# Substitution by substitution: a minibinder for elongation factor Ts

The target is elongation factor Ts from the Patescibacteria group.

Target sequence: MTGRVYAYVHNGGQVGAMIAVMSETDFAAKSAEFEVLCKELCLQIASMNPKNIKALLKQAYIRDPKKTIAELIQEYSARFKEKIVVRALERFAVK

Starting binder: SKKEELFKEYLELIDFLEENDPKTLRELIKQYRKLAKLLKKIQKEEKKASPEEKKEFKIMIKFLKAMMKHDAKQIKKEKKKMKQ

Predicted structure:
């Protein structure tokens, strides 16, 4: 398994998130489409403050609340024809 | 419809937040006001909404409140600096 780390810091530096997302190939992990997924997951984490990965996966996606984050990841997994897994997340807030 | 109009506005605001980082107090206050205006519109429609629609509106409301909270903290800090 391979993957990438991605970080998002909201303006003013008061909240942000970092995520490690795994894929089967470096081709997927380095793609622009994979980066979009990572960015969206970080924004979701920063704004919706999931307790852990399991909670994140059950959250309604902020751009399309009819779908869960698990379903969003599955859509990307289908596009790449690869398994995609969130390995780790961290959320940071100044207060 | 009203729901569709508000959802379009909401998606545009998310795009804006992801792509822009206000560099001045004036820009940050402007962003906060955009969030507040949309929040009020969505809250009004959420009160009228069916149970299924309420679930979607509540996610949007939670997101907007979260972003406003962080912007408000930064605005307070910057105003305090200017008065010193």
């Amino acid at each position: 398994m391979t993957g990438r780390v991605y970080a998002y810091v909201h303006n003013g530096g008061q909240v942000g998130a970092m995520i490690a997302v795994m894929s089967e190939t470096d081709f997927a992990a380095k793609s622009a489409e994979f980066e979009v997924l990572c960015k969206e997951l970080c924004l979701q984490i920063a704004s919706m403050n999931p307790k852990n990965i399991k909670a994140l996966l059950k959250q309604a996606y902020i751009r399309d609340p009819k779908k869960t984050i698990a379903e969003l990841i599955q859509e990307y997994s289908a596009r790449f024809k690869e398994k995609i897994v969130v390995r780790a997340l961290e959320r940071f807030a100044v207060k | 419809s009203k729901k569709e109009e508000l959802f379009k506005e909401y998606l545009e605001l998310i795009d804006f937040l992801e792509e822009n980082d206000p560099k001045t107090l004036r820009e940050l206050i402007k962003q906060y006001r955009k969030l507040a205006k949309l929040l009020k519109k969505i809250q009004k429609e959420e009160k009228k909404a069916s149970p299924e629609e309420k679930k979607e509106f509540k996610i949007m409301i939670k997101f907007l409140k979260a972003m406003m909270k962080h912007d408000a903290k930064q605005i307070k800090k910057e105003k305090k600096k200017m008065k010193q």

Every structure and binding change described here was predicted by a computational model, not observed in an experiment.

## 1. F7L, L11I, F63Y, M67R

The first mutant combined F7L and L11I in helix 1 with F63Y and M67R in helix 3, and the modelled interaction got weaker. Both helix 1 replacements nearly lost touch with their target partners, P65 and R63 respectively. The binder's Y63 added a contact with target M48, while R67 gave up target H10 and S47 to hydrogen-bond with N11. Poorer nonpolar packing may have outweighed those additions, and the starting design remained the parent sequence.

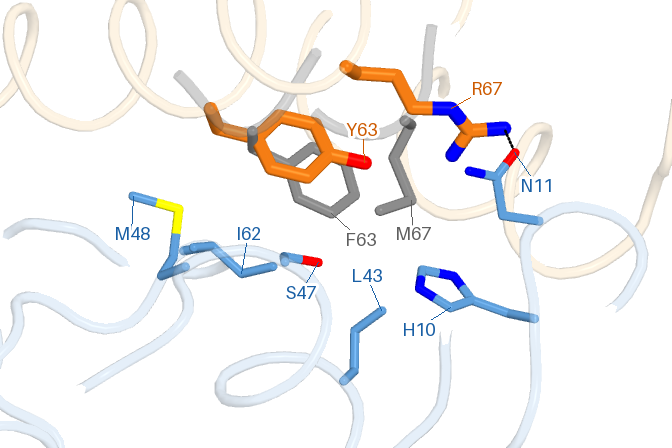
F63Y and M67R near target H10, N11, S47 and I62, with old side chains in gray, new ones in orange and target residues in blue. These views use one predicted model apiece and draw its polar contacts as dashes; a bond that most other predictions lack is treated as absent in the text.

## 2. E18Q

E18Q, in helix 1, left predicted binding about the same. The glutamate had formed a salt bridge with target R63 but also sat near the like-charged E40. Neutral glutamine hydrogen-bonded to both, kept the contact with target L43 and lost K39. Relieving the repulsion plausibly offset losing the salt bridge. The parent sequence stayed unchanged.

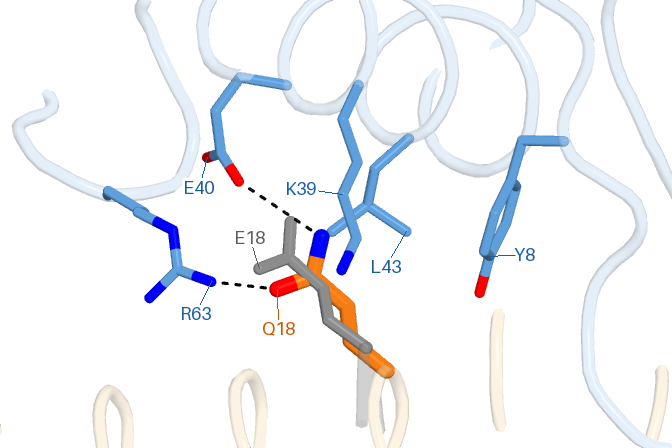
E18Q among target K39, E40, L43 and R63.

## 3. Y10K, L17F

Pairing Y10K with L17F in helix 1 brought a large predicted loss. The binder's Y10 had rested against target I62 and hydrogen-bonded to its backbone, while L17 lay against target H10. Lysine would be a poor stand-in for an aromatic ring, but the mutant could not be placed reliably, so the cause stayed uncertain.

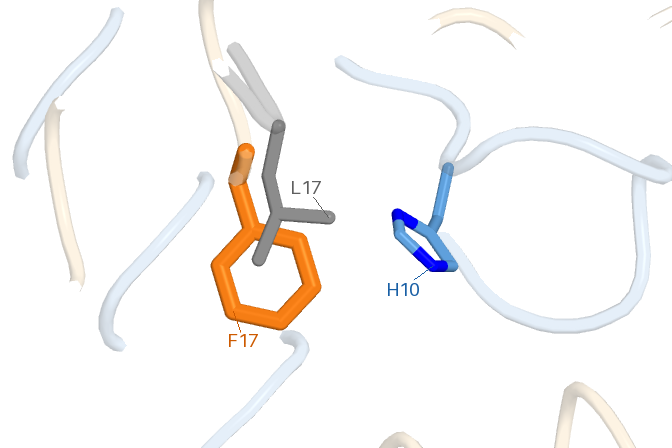
L17F beside target H10, overlaid on the parent's pose.

## 4. F7W, L17M, I59M, F63R

With F7W and L17M in helix 1 and I59M and F63R in helix 3, the design ranked far worse. No trustworthy complex emerged. The binder's F63 had lain against target S47 and I62, so arginine may have brought charge into a largely nonpolar spot. The other substitutions could also have disturbed packing at target P65, H10 and A60.

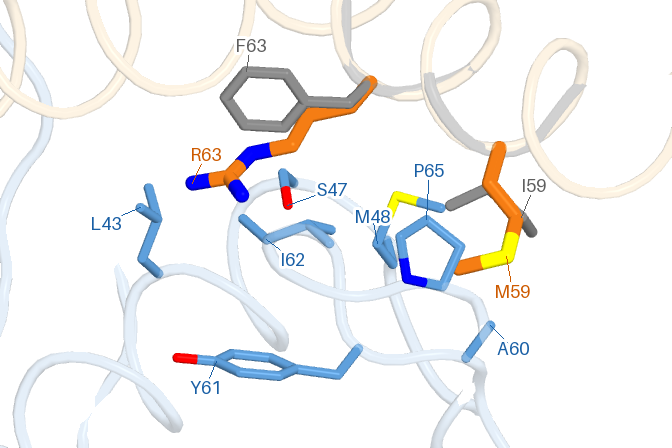
F63R and I59M near target S47, A60, I62 and P65, overlaid on the parent's pose.

## 5. L11G, D15N, P22I, F63S

L11G, D15N, P22I and F63S together were predicted to destabilize the complex greatly, leaving its geometry unresolved. In helix 1, the binder's L11 had leaned on target R63 and D15 had formed a salt bridge with it, roles that glycine and asparagine cannot fill. The mutant also replaced the loop proline beside target N11 and removed the ring at binder position 63. Any of these could have mattered.

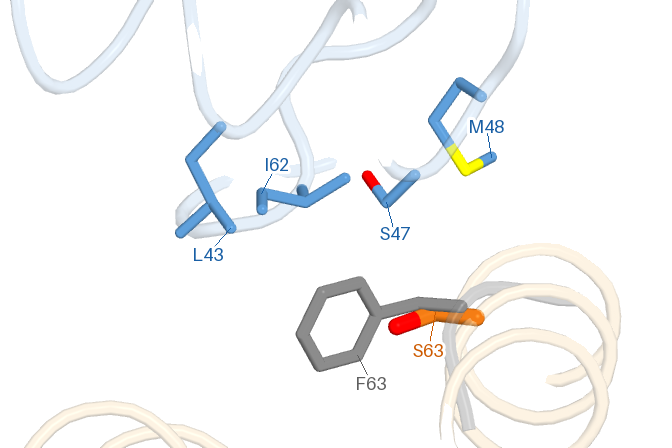
F63S near target L43, S47 and I62, overlaid on the parent's pose.

## 6. Q31K

The single substitution Q31K, in helix 2, made the modelled interaction much weaker. The glutamine had hydrogen-bonded to target N11. Lysine is longer, charged and unable to accept a hydrogen bond, which may have spoiled that pairing, though no dependable structure was available to check.

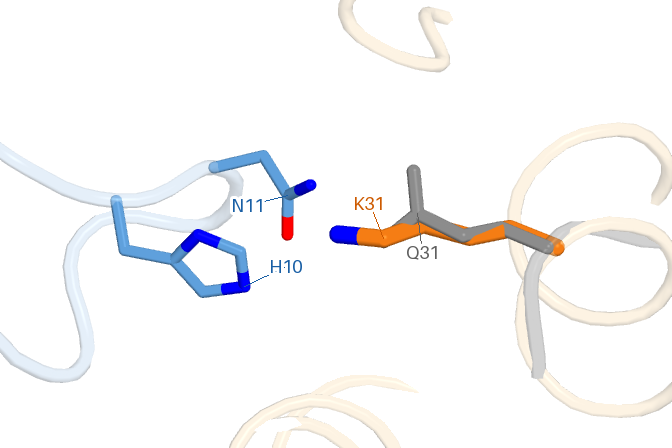
Q31K beside target H10 and N11, overlaid on the parent's pose.

## 7. F7E, L28F, F63I, K77R

The mutant carrying F7E, L28F, F63I and K77R was predicted to bind far more weakly, with no clear placement on the target. It removed the binder rings that had met target P65 and I62, and altered the helix 3 lysine that hydrogen-bonded to target Q14. Binder L28, in helix 2, had no steady target partner. Losing both rings is a plausible but unproven explanation.

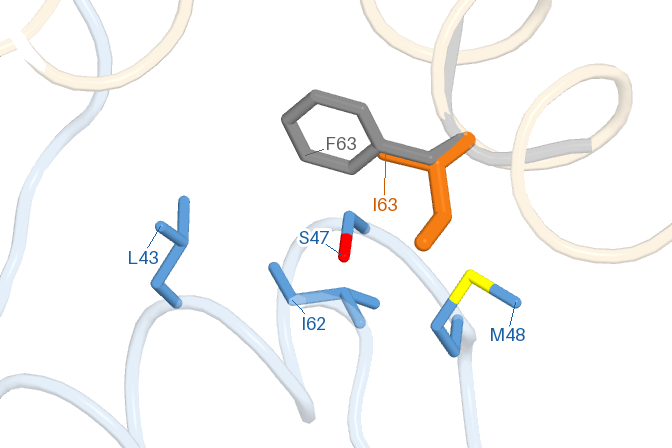
F63I near target L43, S47 and I62, overlaid on the parent's pose.

## 8. E18Q, E56V, I59V, A66T

E18Q returned alongside E56V, I59V and A66T in helix 3, and the result was a predicted gain. Where alanine had only grazed target S47, the binder's T66 fitted against it and hydrogen-bonded to its backbone. V56 kept target P65 and K66, V59 exchanged target A60 for I62 while retaining P65, and the binder's F63 now reached L43. Q18 again bridged target E40 and R63.

Since E18Q alone had been neutral, the helix 3 changes probably contributed, though none was isolated. This mutant became the parent sequence.

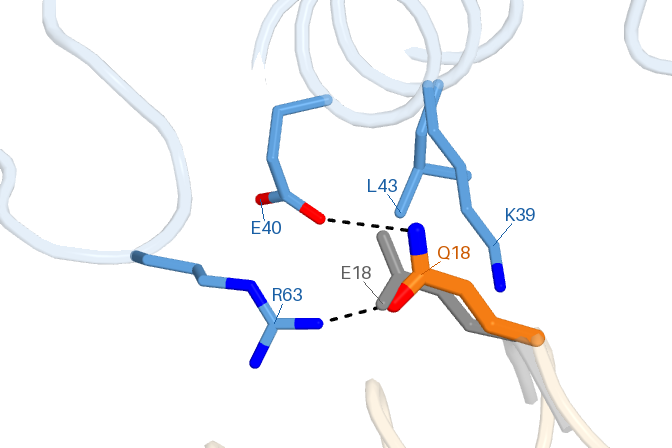
E18Q with target K39, E40, L43 and R63.

## 9. Y10I, L17R, V56Q, T66Q

Combining Y10I and L17R in helix 1 with V56Q and T66Q in helix 3 ranked far worse, and the binding mode became uncertain. The binder's Y10 and T66 had hydrogen-bonded to the target backbone at I62 and S47. Isoleucine has no hydroxyl and glutamine may be too long, so both bonds were at risk. The other substitutions put polar groups beside target H10 and P65.

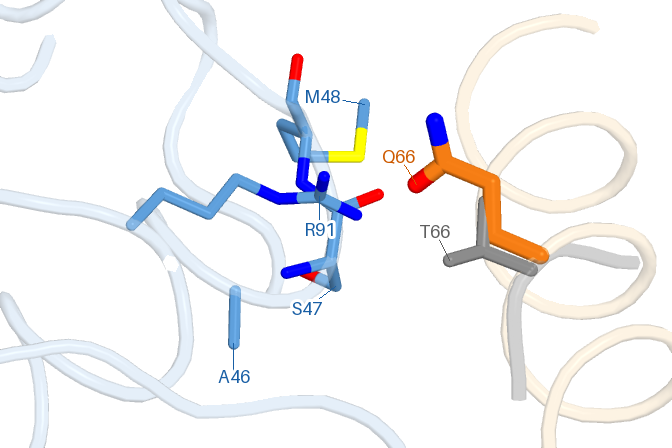
T66Q near target A46, S47 and M48, overlaid on the parent's pose.

## 10. M67F, H70Y

M67F and H70Y, a turn apart in helix 3, were predicted to stabilize the complex. Methionine had touched target H10 and S47, and phenylalanine extended that reach to Y8, V15 and L43. Tyrosine kept the histidine's contacts with target Q14 and V15 and added A93, although a hydrogen bond to the Q14 backbone disappeared. The rings seemed to cover this largely hydrophobic surface more fully, and both entered the parent sequence.

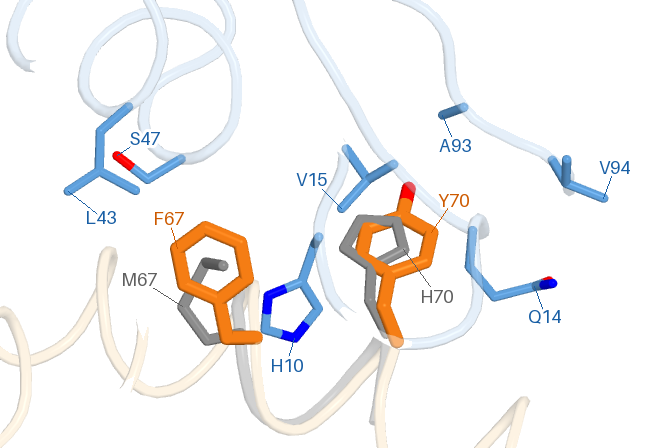
M67F and H70Y against target H10, Q14, V15, L43, S47 and A93.

## 11. Y10V, Q18G, P22A, F67Y

Y10V, Q18G, P22A and F67Y produced a large predicted loss, without a reliable structure to explain it. The helix 1 substitutions removed side chains that had hydrogen-bonded to target I62, E40 and R63. The loop lost its proline beside target N11, and binder position 67 gained a hydroxyl near hydrophobic V15 and L43 of the target.

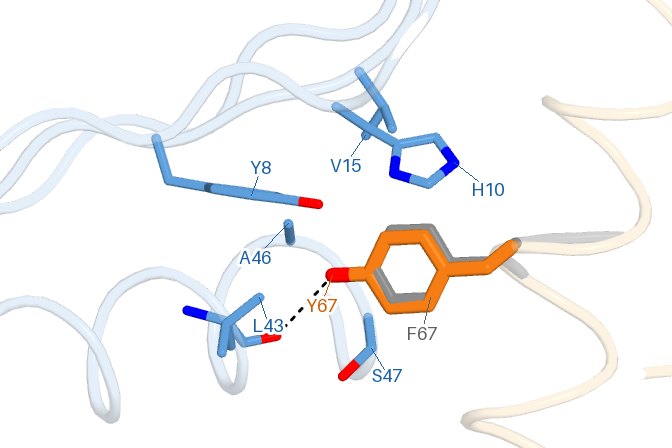
F67Y among target Y8, H10, V15, L43 and S47.

## 12. L17Y

After L17Y in helix 1, the design ranked about level with the parent sequence. Leucine had only brushed target Y8, H10 and N11, whereas tyrosine settled against H10. However, the binder's F67 lost target Y8 and V15, and a hydrogen bond from the binder backbone to N11 vanished. These changes may have cancelled out, and leucine was retained.

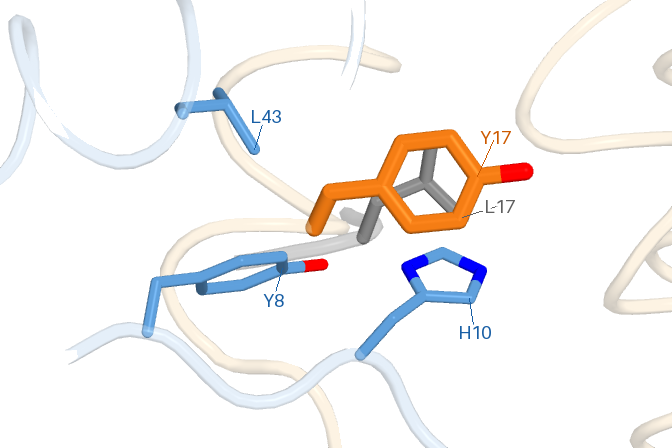
L17Y near target Y8, H10 and L43.

## 13. K73M

The K73M mutant, altered in helix 3, was predicted to bind more tightly. Lysine had hardly engaged target V94 and K95, while methionine lay against Q14 and K95. An uncharged chain probably suited the neighborhood of a target lysine better.

New hydrogen bonds also joined binder Y70 to the target K95 backbone, binder D71 to target N11, and binder Q74 to the target G12 backbone, although the binder's N20 lost its backbone bond to N11. K73M was carried into the parent sequence.

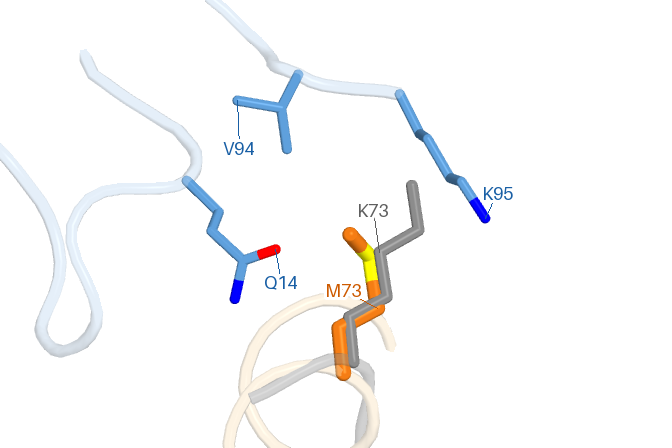
K73M beside target Q14, V94 and K95.

## 14. I14F, Q31H, F63L, Q74H

With I14F, Q31H, F63L and Q74H spread over all three helices, the modelled interaction became far weaker. The binder shifted, and its F7 and Y10 lost their hold on target P65 and I62. Position 14 swapped target R63 for Y8 and L43, while leucine at 63 kept only target S47. Histidine preserved the hydrogen bond to target N11 at position 31, but not the bonds to N11 and G12 at 74. Repacking around target L43 may have driven the shift.

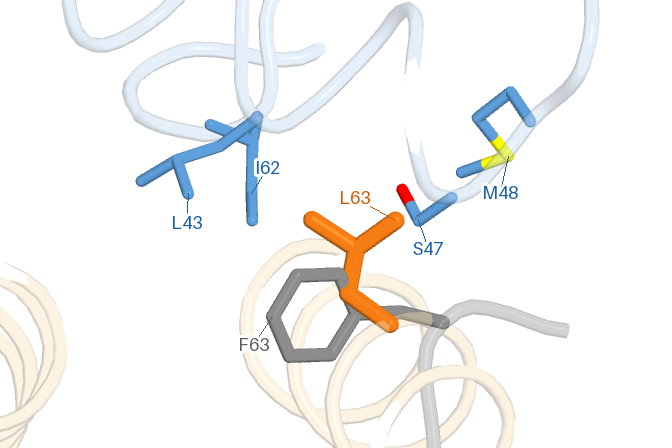
F63L near target L43, S47 and I62.

## 15. D21Q, F67Y

D21Q in the loop and F67Y in helix 3 were predicted to destabilize the complex severely. Binder position 21 stayed at the fringe of the interface, but tyrosine at 67 kept only target H10, losing Y8, V15, L43 and S47. The binder's Q31 and D71 also lost their hydrogen bonds to target N11. A hydroxyl that fitted poorly into the hydrophobic patch is the likelier cause, although F67Y was not tested alone.

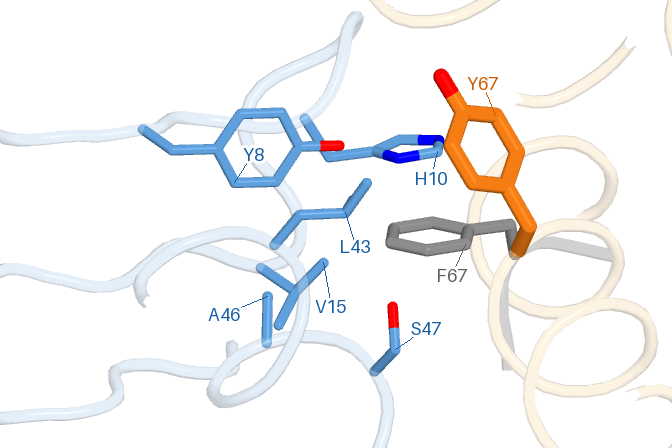
F67Y with target Y8, H10, V15, L43 and S47.

## 16. I14Y, Q18D, D21G, Y70Q

The combination of I14Y, Q18D, D21G and Y70Q ranked much worse. In helix 1, Y14 gained a hydrogen bond to target E40, and D18 traded bonds with E40 and R63 for a salt bridge with target K39. Loop position 21 remained marginal. In helix 3, Q70 lost the bond to the target K95 backbone, and elsewhere the binder's Y10, P22 and F63 each lost packing. The new polar contacts apparently did not compensate.

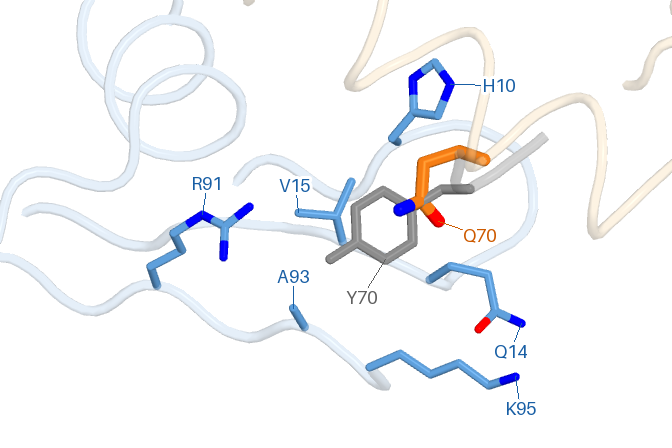
Y70Q near target Q14, V15, A93 and K95.

## 17. F63A

On its own, F63A in helix 3 gave a predicted loss. The ring had spanned target L43, S47 and I62, whereas alanine scarcely reached the surface. The binder's I14 and Q18 also lost packing against target R63 and L43. This suggests that the ring both filled a hydrophobic site and helped seat helix 1. Phenylalanine was kept.

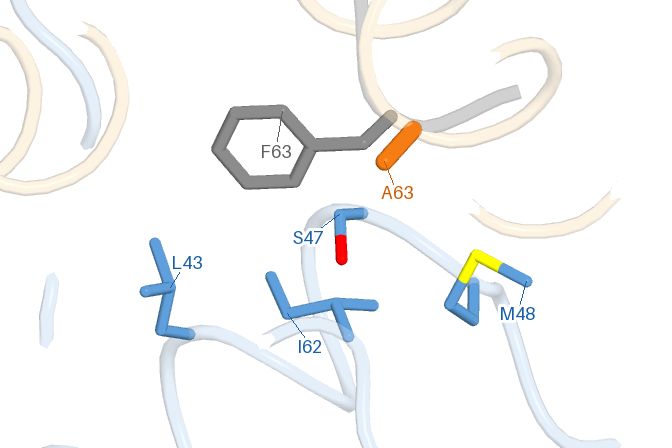
F63A facing target L43, S47, M48 and I62.

## 18. Y70T

With Y70T in helix 3, the binder was predicted to bind more weakly. Threonine still touched target Q14 and V15 but, presumably being too short, lost the hydrogen bond to the K95 backbone. The binder's D71 also lost its bonds to target H10 and N11. Tyrosine stayed.

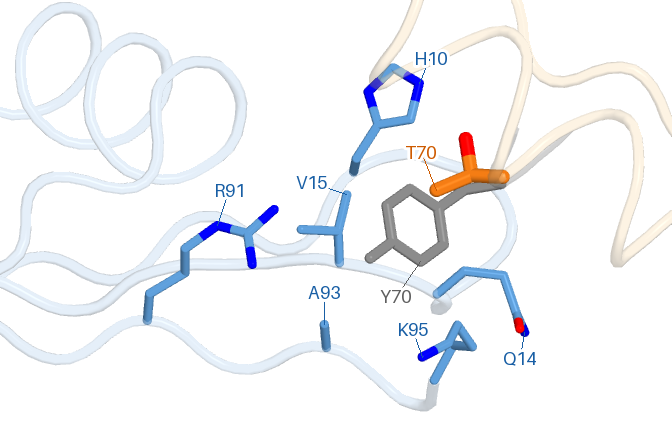
Y70T near target H10, Q14, V15 and K95.

## What the target wants

Mutant 13 was the best design overall, carrying E18Q, E56V, I59V, A66T, M67F, H70Y and K73M. It ranked far better than the start, and its interface was predicted with confidence.

Final binder: SKKEELFKEYLELIDFLQENDPKTLRELIKQYRKLAKLLKKIQKEEKKASPEEKKVFKVMIKFLKTFMKYDAMQIKKEKKKMKQ

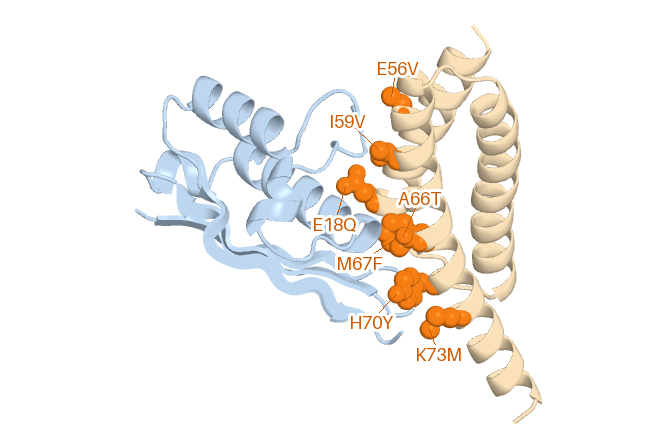
The final complex, with the target in pale blue, the binder in pale orange and side chains that differ from the start as orange spheres.

The predictions favored an aromatic core on binder helix 3: F63 over target L43, S47 and I62, F67 among target Y8, H10, V15 and L43, and Y70 reaching the target K95 backbone. Around it, they favored uncharged M73 beside target K95 and, as a group, compact V56, V59 and T66.

On helix 1, the best model kept F7 and Y10 against target P65 and I62, with L11, I14 and the acidic D15 around target R63. Either glutamine or glutamate served at binder position 18. The polar binder residues Q31, D71 and Q74 hydrogen-bonded to target N11.

The clearest things to avoid, each predicted to weaken binding by itself, were lysine at binder position 31, alanine at 63 and threonine at 70. Tyrosine at 67 and replacements for F7 or Y10 also fared poorly, but only in combinations, so those warnings are less certain.